Engineer: What surface of the target does the binder cover?

Analyst: A long helix, acidic toward its far end, and the neighbouring loops and strands of an Agrococcus protein, the Activator of Hsp90 ATPase homologue 1/2-like C-terminal domain-containing protein. Every structure and outcome here is computed, and none comes from an assay.

Engineer: The target sequence is MPEFENPPATVDVPGVRVTRIVAVDADRGTVWRCLTEPELLARWLGDIAAFPDGVVAGATGRFAWTGEVVLAARIRELEPGSRFVFDWAEGILSDKASTVEMTLRDVDGQTQVHLVESGFPLEGDDASKRESLRALAAGWTVELDELVDLAEHLESASS

The starting design, a 66-residue minibinder with two helices, is EEEEEESEEELRILRIFLRIAIRLAFVILRKILRAFGGDPEVARILAKMFEGLYEVKKKLKKEEKR

Computed backbone of the complex, before any changes:
């Protein structure tokens, strides 16, 4: 099967938004596990992911790296197998949190992941905001490729 | 022979470190942008860093599959 390269994330400067759409050669259930099982989350999005009350709407949690860098999170929406939305911020949740939305669809035998992060509390003029969104988009480009790699790895191991 | 197996093991180890580095860099990116996000030069440097990490990741993935 020829290898398809997913396009990088894109920015919406007026909307203060980053979007990435990737195709994953794995079952939607496998991709959903990568988004909602803390041990799998910790393999692509953080070093540690913890939701003490479970991964359910309204639950709070944290993403951490070696215990020194912590992002606090709250799950806003969770529709099993299809949609996961959470807020997160460095340290504690505040009105400076941004929102990450991930929606899954079955498309042509693959799972499409549609990621949007929005609500960034960016400062500066339009040029500064554009560069900040470019950096965040470049980050999501790399991070979602890690998700794709993990999910495809898990799928081939279970086949 | 042994040199090829050692080289393959080195690539696999490098991929693991890159994965760890990417996750750390992504979190640090957010901290830096919060502190210096009004400075477009800092933001541009961070963007280039991640664009470079993306390219390295693609190269290592291609080599690992061989």

Every swap is in the binder, and the parent is the best design so far. Take Ala47Phe + Phe50Pro + Lys57Ser + Lys65Gly. Ala47 touches the target's Arg134 and Ala135, Phe50 covers Ala138, Gly139 and Val142, Lys57 pairs with Glu146 and Asp149, and Lys65 with Glu3. Is this variant predicted to bind more tightly or more loosely?

Analyst: Far more loosely, by prediction, and it cannot be placed reliably. Proline probably disrupts the second helix, though the lost charges may also matter.

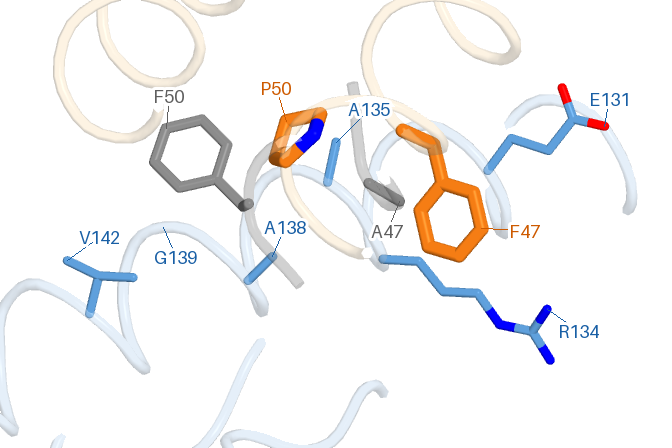
Ala47Phe + Phe50Pro near the target's Arg134 and Val142, with old side chains gray, new ones orange and target residues blue. Here and below, any dashes link polar atoms that lie close in one sampled model; a bond that most other predictions lack is treated as absent in the text.

Engineer: Is the binder expected to be worse after Phe26Lys + Ala43Leu + Ala47Glu + Lys61Arg? Phe26 lies against the target's Leu45, Gly139, Trp140 and Glu143, Ala43 against Glu131 and Ala47 against Arg134, while Lys61 pairs with Asp149.

Analyst: No, it is predicted to bind far better, and becomes the parent. Lys26 forms a salt bridge with the target's Glu146 and a hydrogen bond to Trp44's backbone. Leu43 adds contact with Ser132, Glu47 pairs with Arg134, and Arg61 reaches Asp145 as well as Asp149. Better charge matching is a plausible reason, but no swap is isolated.

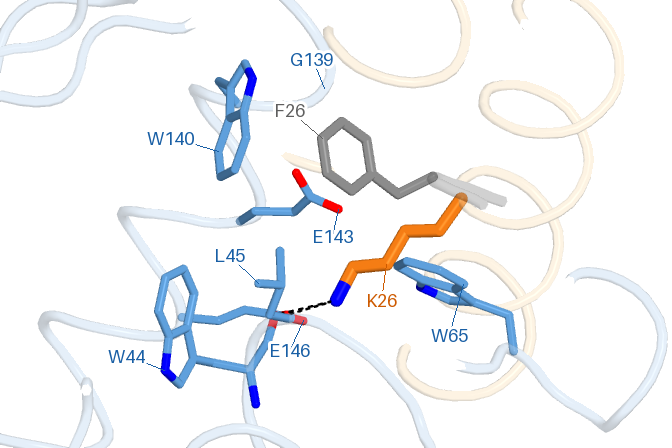
Phe26Lys among the target's Trp44, Trp65, Glu143 and Glu146.

Engineer: Which direction does computed binding move with Leu33Ala + Arg34Leu + Lys57Glu + Arg61Leu? Leu33 touches the target's Ser132 and Leu136, Arg34 pairs with Glu117, and Lys57 and Arg61 with Asp145 and Asp149.

Analyst: Downward, in the prediction, and the binder shifts. Ala33 keeps its neighbours and Leu34 finds the target's Phe120 and Leu136, but Leu61 loses contact and Glu57 sits near Glu146. Acid facing acid probably costs something.

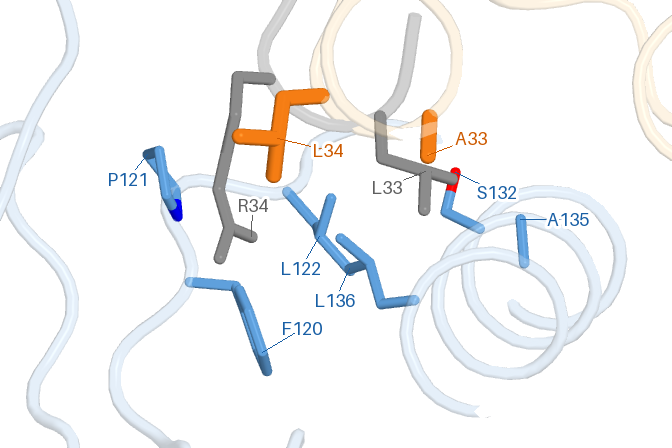
Arg34Leu + Leu33Ala by the target's Phe120, Ser132 and Leu136, with the old binder overlaid on the new pose.

Engineer: Would Glu6Ile + Arg19Ile + Ile32Thr make a stronger or weaker candidate? None of these residues touches the target consistently.

Analyst: Much weaker, the modelling suggests. The replacements make no lasting contact either. The binder's Arg30 loses the target's Glu143 while Arg34 gains Glu90, which hardly explains the drop.

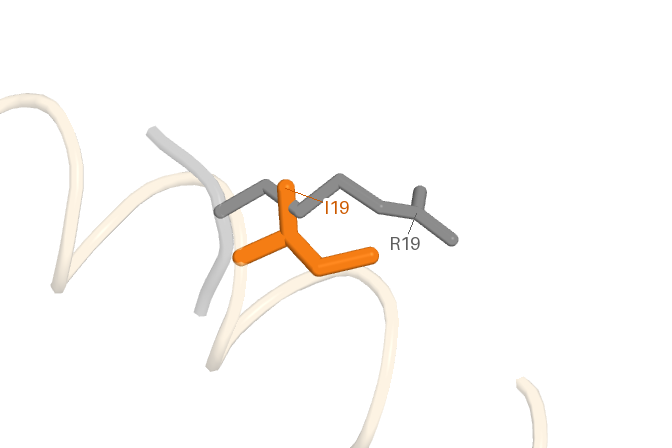
Arg19Ile, with no target residue close enough to draw.

Engineer: What does Arg30Leu + Tyr54Gly + Lys57Leu do to the complex? Arg30 touches the target's Trp65, Val69 and Trp88 and pairs with Glu143. Tyr54 covers Thr141, Val142 and Asp145, and Lys57 pairs with Asp145 and Asp149.

Analyst: It strengthens it, as modelled, and this variant becomes the parent. Leu30 rests on the target's Val69, Gly54 only grazes Val142, and Leu57 lies along Asp145 and Glu146. Elsewhere, the binder's Arg15 gains a salt bridge to Asp149. Smaller side chains may let the helices settle better, though the contacts don't establish that.

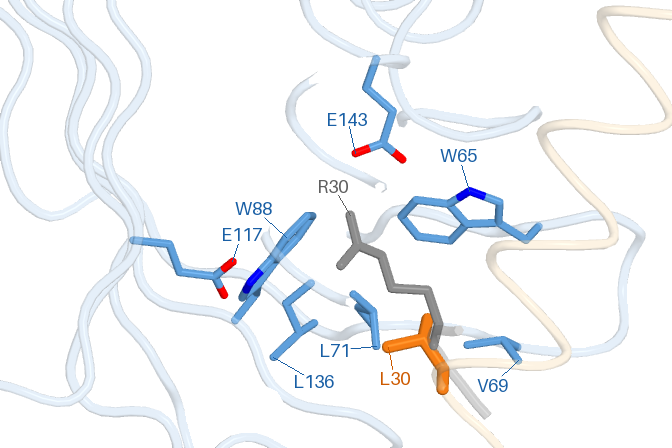
Arg30Leu near the target's Trp65, Val69, Trp88 and Glu143.

Engineer: Is modelled binding preserved, improved or reduced following Ile22Lys + Leu33Ser + Phe36Asn? Ile22 sits on the target's Val142 and Glu146, Leu33 on Ser132 and Leu136, and Phe36 brushes Gly124 and Ser128.

Analyst: Predicted binding is greatly reduced. Lys22 pairs with the target's Glu146, but the binder's Arg23 loses that partner, and Ser33 and Asn36 make only glancing contact. Giving up hydrophobic side chains likely outweighs the new pairing.

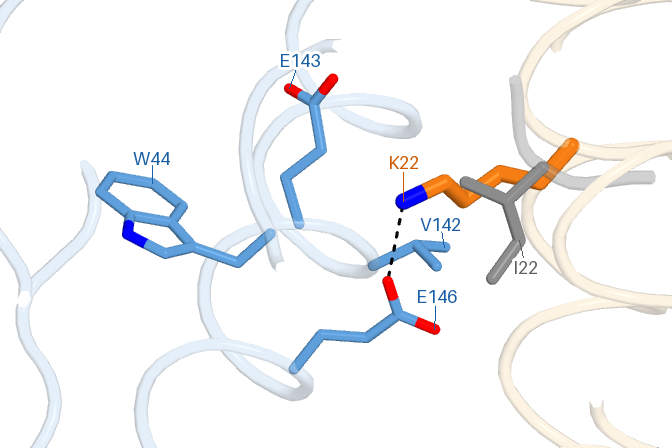
Ile22Lys beside the target's Val142 and Glu146.

Engineer: Is predicted binding tighter or looser with Arg23Asn + Lys31Asn + Arg34His + Pro40Val? Arg23 bonds to the target's backbone at Arg43 and Gly46 and pairs with Asp47 and Glu146. Lys31 pairs with Glu68 and Arg34 with Glu90, and Pro40 touches Ala127, Ser128 and Glu131.

Analyst: Neither; it is expected to bind about as well, so the parent stays. Those salt bridges go, but Asn23 touches the target's Gly46 and Trp65, His34 hydrogen-bonds to Glu90, and Val40 keeps Ala127 and Glu131. The binder's Arg19 takes over Gly46 and Glu146, perhaps compensating.

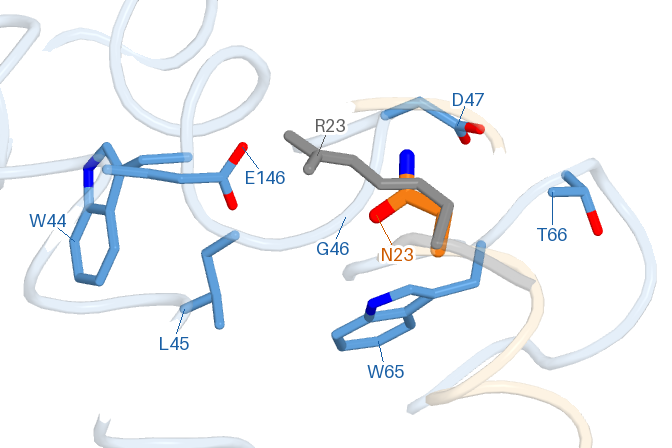
Arg23Asn near the target's Gly46, Asp47, Trp65 and Glu146.

Engineer: Is the binder expected to be worse after Ile22His + Lys26Met + Pro40Arg? Ile22 touches the target's Val142, Lys26 now lies on Trp65 and pairs with Glu143, and Pro40 meets Ala127, Ser128 and Glu131.

Analyst: Yes, far worse by prediction, with no dependable placement. Methionine cannot form the salt bridge, and histidine may fit poorly where isoleucine sits, but the cause is unresolved.

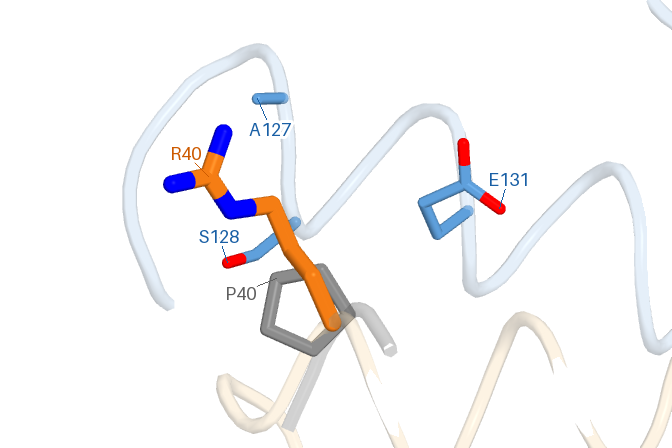
Pro40Arg by the target's Ala127, Ser128 and Glu131.

Engineer: Which way does predicted binding move with Leu29Met + Arg44Glu + Lys62Ala? Leu29 touches the target's Ala135 and Leu136, Arg44 pairs with Glu131, and Lys62 touches Glu3.

Analyst: Computed binding moves downward. Met29 keeps the same neighbours, Ala62 loses contact, and Glu44 hardly reaches the target's Glu131. Losing that salt bridge is a likely contributor.

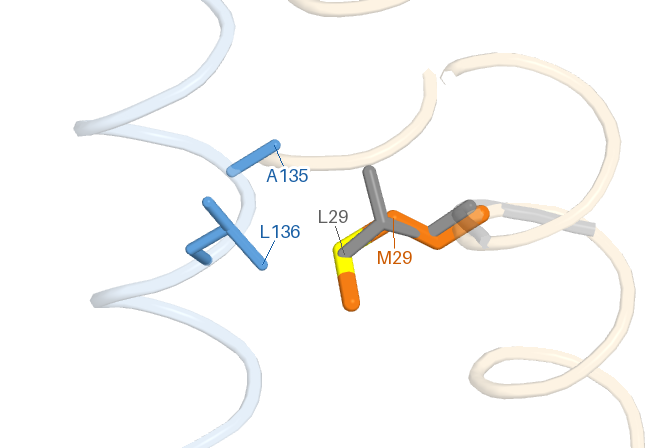
Leu29Met against the target's Ala135 and Leu136.

Engineer: Would Ile22Tyr + Phe36Met + Arg44Ala be a stronger or weaker candidate? Ile22 touches the target's Val142 and Glu146, Phe36 skims Gly124 and Ser128, and Arg44 pairs with Glu131.

Analyst: Much weaker, the prediction says. Tyr22 hydrogen-bonds to the target's Gly139 backbone and Glu143, yet the binder's Arg23 loses its backbone bonds and its pairing with Glu146. Met36 and Ala44 make only faint contact. The ring may displace neighbouring interactions, adding to the lost charge.

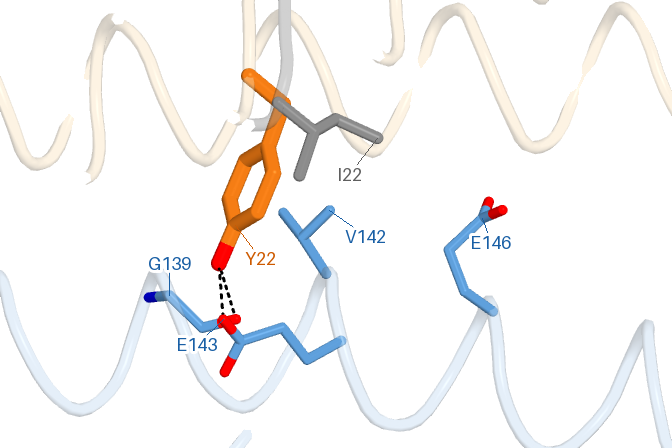
Ile22Tyr near the target's Gly139, Val142 and Glu143.

Engineer: What does Leu43Tyr + Glu47Tyr + Arg61Ser do to the complex? Leu43 touches the target's Glu131 and Ser132, Glu47 touches Arg134 and Ala138, and Arg61 pairs with Asp149 and Glu152.

Analyst: It weakens the modelled complex sharply, leaving its arrangement uncertain. The tyrosines may crowd the target's helix, and serine cannot replace arginine's charge.

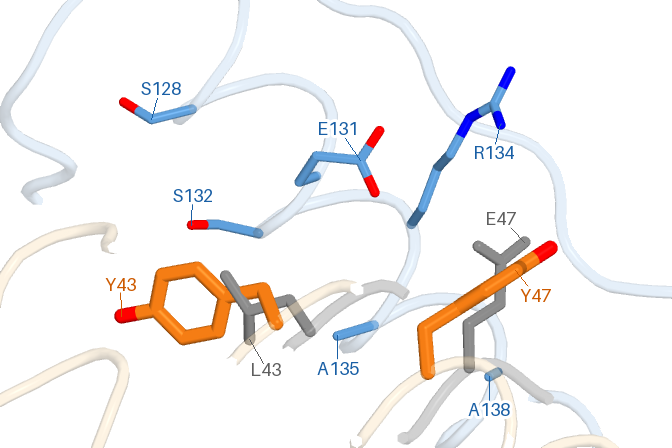
Leu43Tyr + Glu47Tyr along the target's Glu131, Ser132, Arg134 and Ala138.

Engineer: Is predicted binding preserved, improved or reduced following Ile22Phe + Gly37Gln + Gly38His + Leu43Asn? Ile22 touches the target's Val142, the loop glycines' backbones bond to Ser128, Gly37's also to Ser132, and Leu43 touches Glu131 and Ser132.

Analyst: Heavily reduced, as computed. Phe22 keeps its neighbours and Asn43 hydrogen-bonds to the target's Ser132. Gln37 and His38 reach Leu122, but the bonds to Ser128 disappear. The turn may need glycine's backbone freedom.

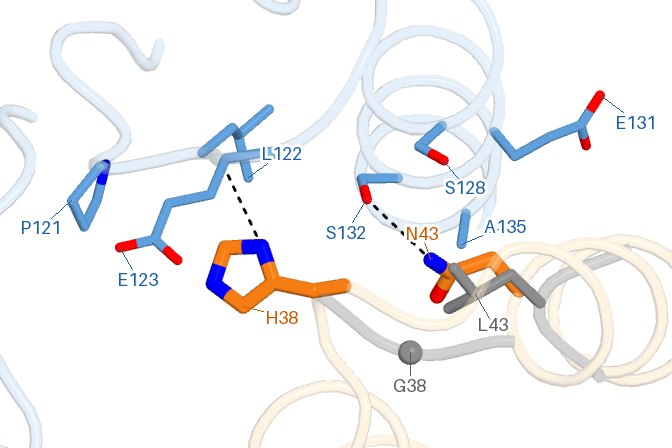
Leu43Asn + Gly38His near the target's Leu122, Ser128 and Ser132.

Engineer: Is Arg19Tyr + Ile22Arg + Leu29Tyr expected to bind more tightly or more loosely? Arg19 brushes the target's Ala42, Arg43 and Glu146, Ile22 touches Val142, and Leu29 touches Ala135 and Leu136.

Analyst: Far more loosely, in the prediction, and no trustworthy complex emerges. Larger, more polar side chains at 22 and 29 probably suit those nonpolar spots poorly.

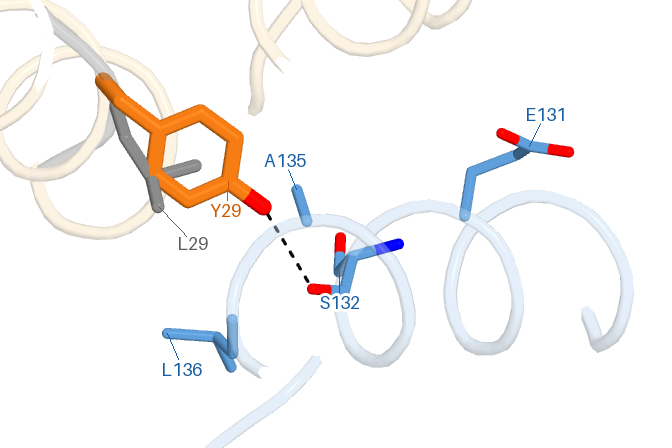
Leu29Tyr beside the target's Ala135 and Leu136.

Engineer: Is the binder expected to be worse after Val27Leu + Leu30Lys + Arg44Tyr + Phe50Tyr? Val27 touches the target's Trp65, Glu68 and Val69, Leu30 touches Val69, Arg44 pairs with Glu131, and Phe50 covers Ala138, Gly139 and Val142.

Analyst: Yes, it is predicted to bind far worse, and its position is unclear. Added bulk, a hydroxyl on a nonpolar patch or the lost salt bridge could each contribute.

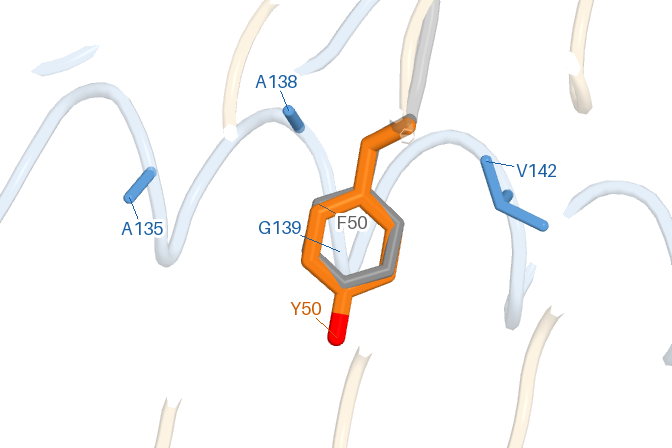
Phe50Tyr over the target's Ala138, Gly139 and Val142.

Engineer: Which direction does computed binding take with Ile22Val + Val27Ser + Lys31Phe? Ile22 touches the target's Val142 and Glu146, Val27 touches Trp65, Glu68 and Val69, and Lys31 pairs with Glu68.

Analyst: Downward, as modelled. Val22 keeps only the target's Val142, Ser27 trades its packing for a hydrogen bond to Thr66's backbone, and Phe31 finds no stable partner. Thinner packing is a likely reason.

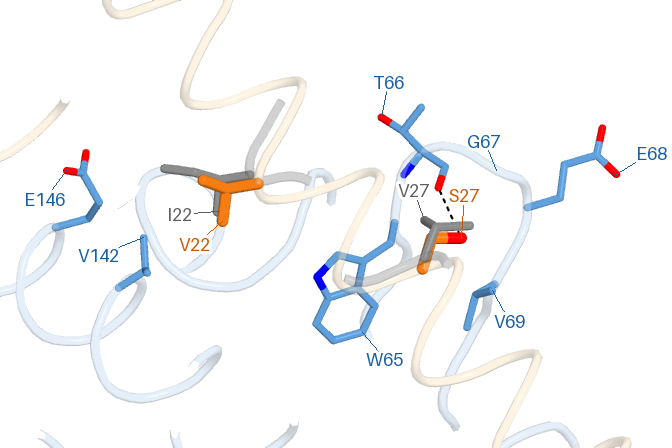
Val27Ser + Ile22Val near the target's Thr66, Val69 and Val142.

Engineer: Would Arg19Tyr + Glu47Val + Phe50Tyr + Leu57Met be a stronger or weaker candidate? Arg19 grazes the target's Glu146, Glu47 touches Arg134 and Ala138, Phe50 covers Ala138, Gly139 and Val142, and Leu57 touches Asp145 and Glu146.

Analyst: Much weaker, by prediction. Val47 meets the target's Ala135 and Ala138 and Tyr50 keeps its neighbours, but Tyr19 and Met57 hold no contact. The binder's Ile22 also loses Val142 and Glu146, suggesting the helices sit differently.

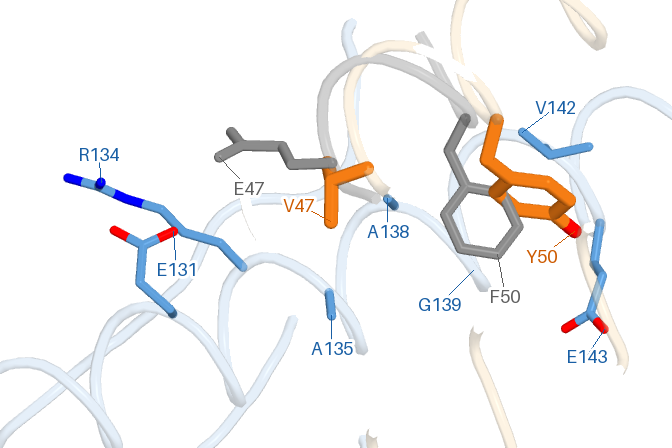
Phe50Tyr + Glu47Val along the target's Arg134, Ala135, Ala138 and Val142.

Engineer: What does Arg15Leu + Leu43Met + Lys62Arg do to the complex? Arg15 pairs with the target's Asp149, Leu43 touches Glu131 and Ser132, and Lys62 touches Glu3.

Analyst: It weakens the predicted complex. Met43 adds the target's Ala135 and Arg62 pairs with Glu5, but Leu15 loses contact. The binder's Arg19 picks up Glu146 and Asp149, apparently too little to offset Ile22 and Arg23 losing Glu146, and Gly37 losing Ser128.

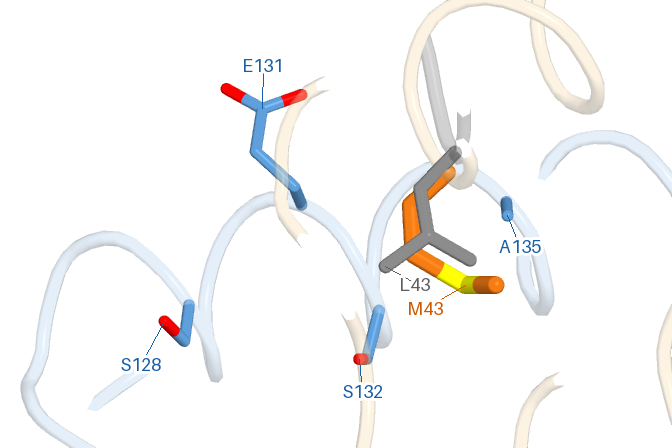
Leu43Met by the target's Glu131, Ser132 and Ala135.

Engineer: Which design comes out best?

Analyst: The one carrying Phe26Lys + Ala43Leu + Ala47Glu + Lys61Arg and then Arg30Leu + Tyr54Gly + Lys57Leu. It is predicted to bind far better than the start, with a confidently modelled interface.

Its sequence is EEEEEESEEELRILRIFLRIAIRLAKVILLKILRAFGGDPEVLRILEKMFEGLGEVLKKLRKEEKR

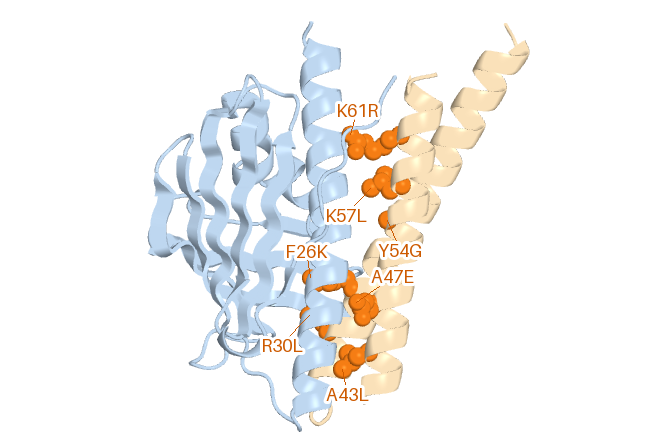
The whole final complex, target pale blue and binder pale orange, with side chains that differ from the start as orange spheres.

Engineer: So what does this target want from a binder?

Analyst: The swaps come in groups, so each preference is an inference. The predictions favor nonpolar side chains along the target's long helix: the binder's Ile22 and Phe50 at Val142, Leu29 and Leu33 at Leu136, and Leu43 at Ser132. Val27 and Leu30 cover the target's Val69, and the binder's Gly37 and Gly38 hold the turn against Ser128.

They also favor positive charges facing the target's acids: the binder's Lys26 at Glu143, Arg44 at Glu131, and Arg15 and Arg61 at Asp149. The salt bridges from Arg23, Lys31 and Arg34 look more negotiable, perhaps because the binder's Arg19 can step in, and every variant replacing Arg19 fares far worse. The predictions argue against replacing Ile22, putting proline or tyrosine at 50, crowding the turn, or placing acids at 44 or 57, opposite the target's own.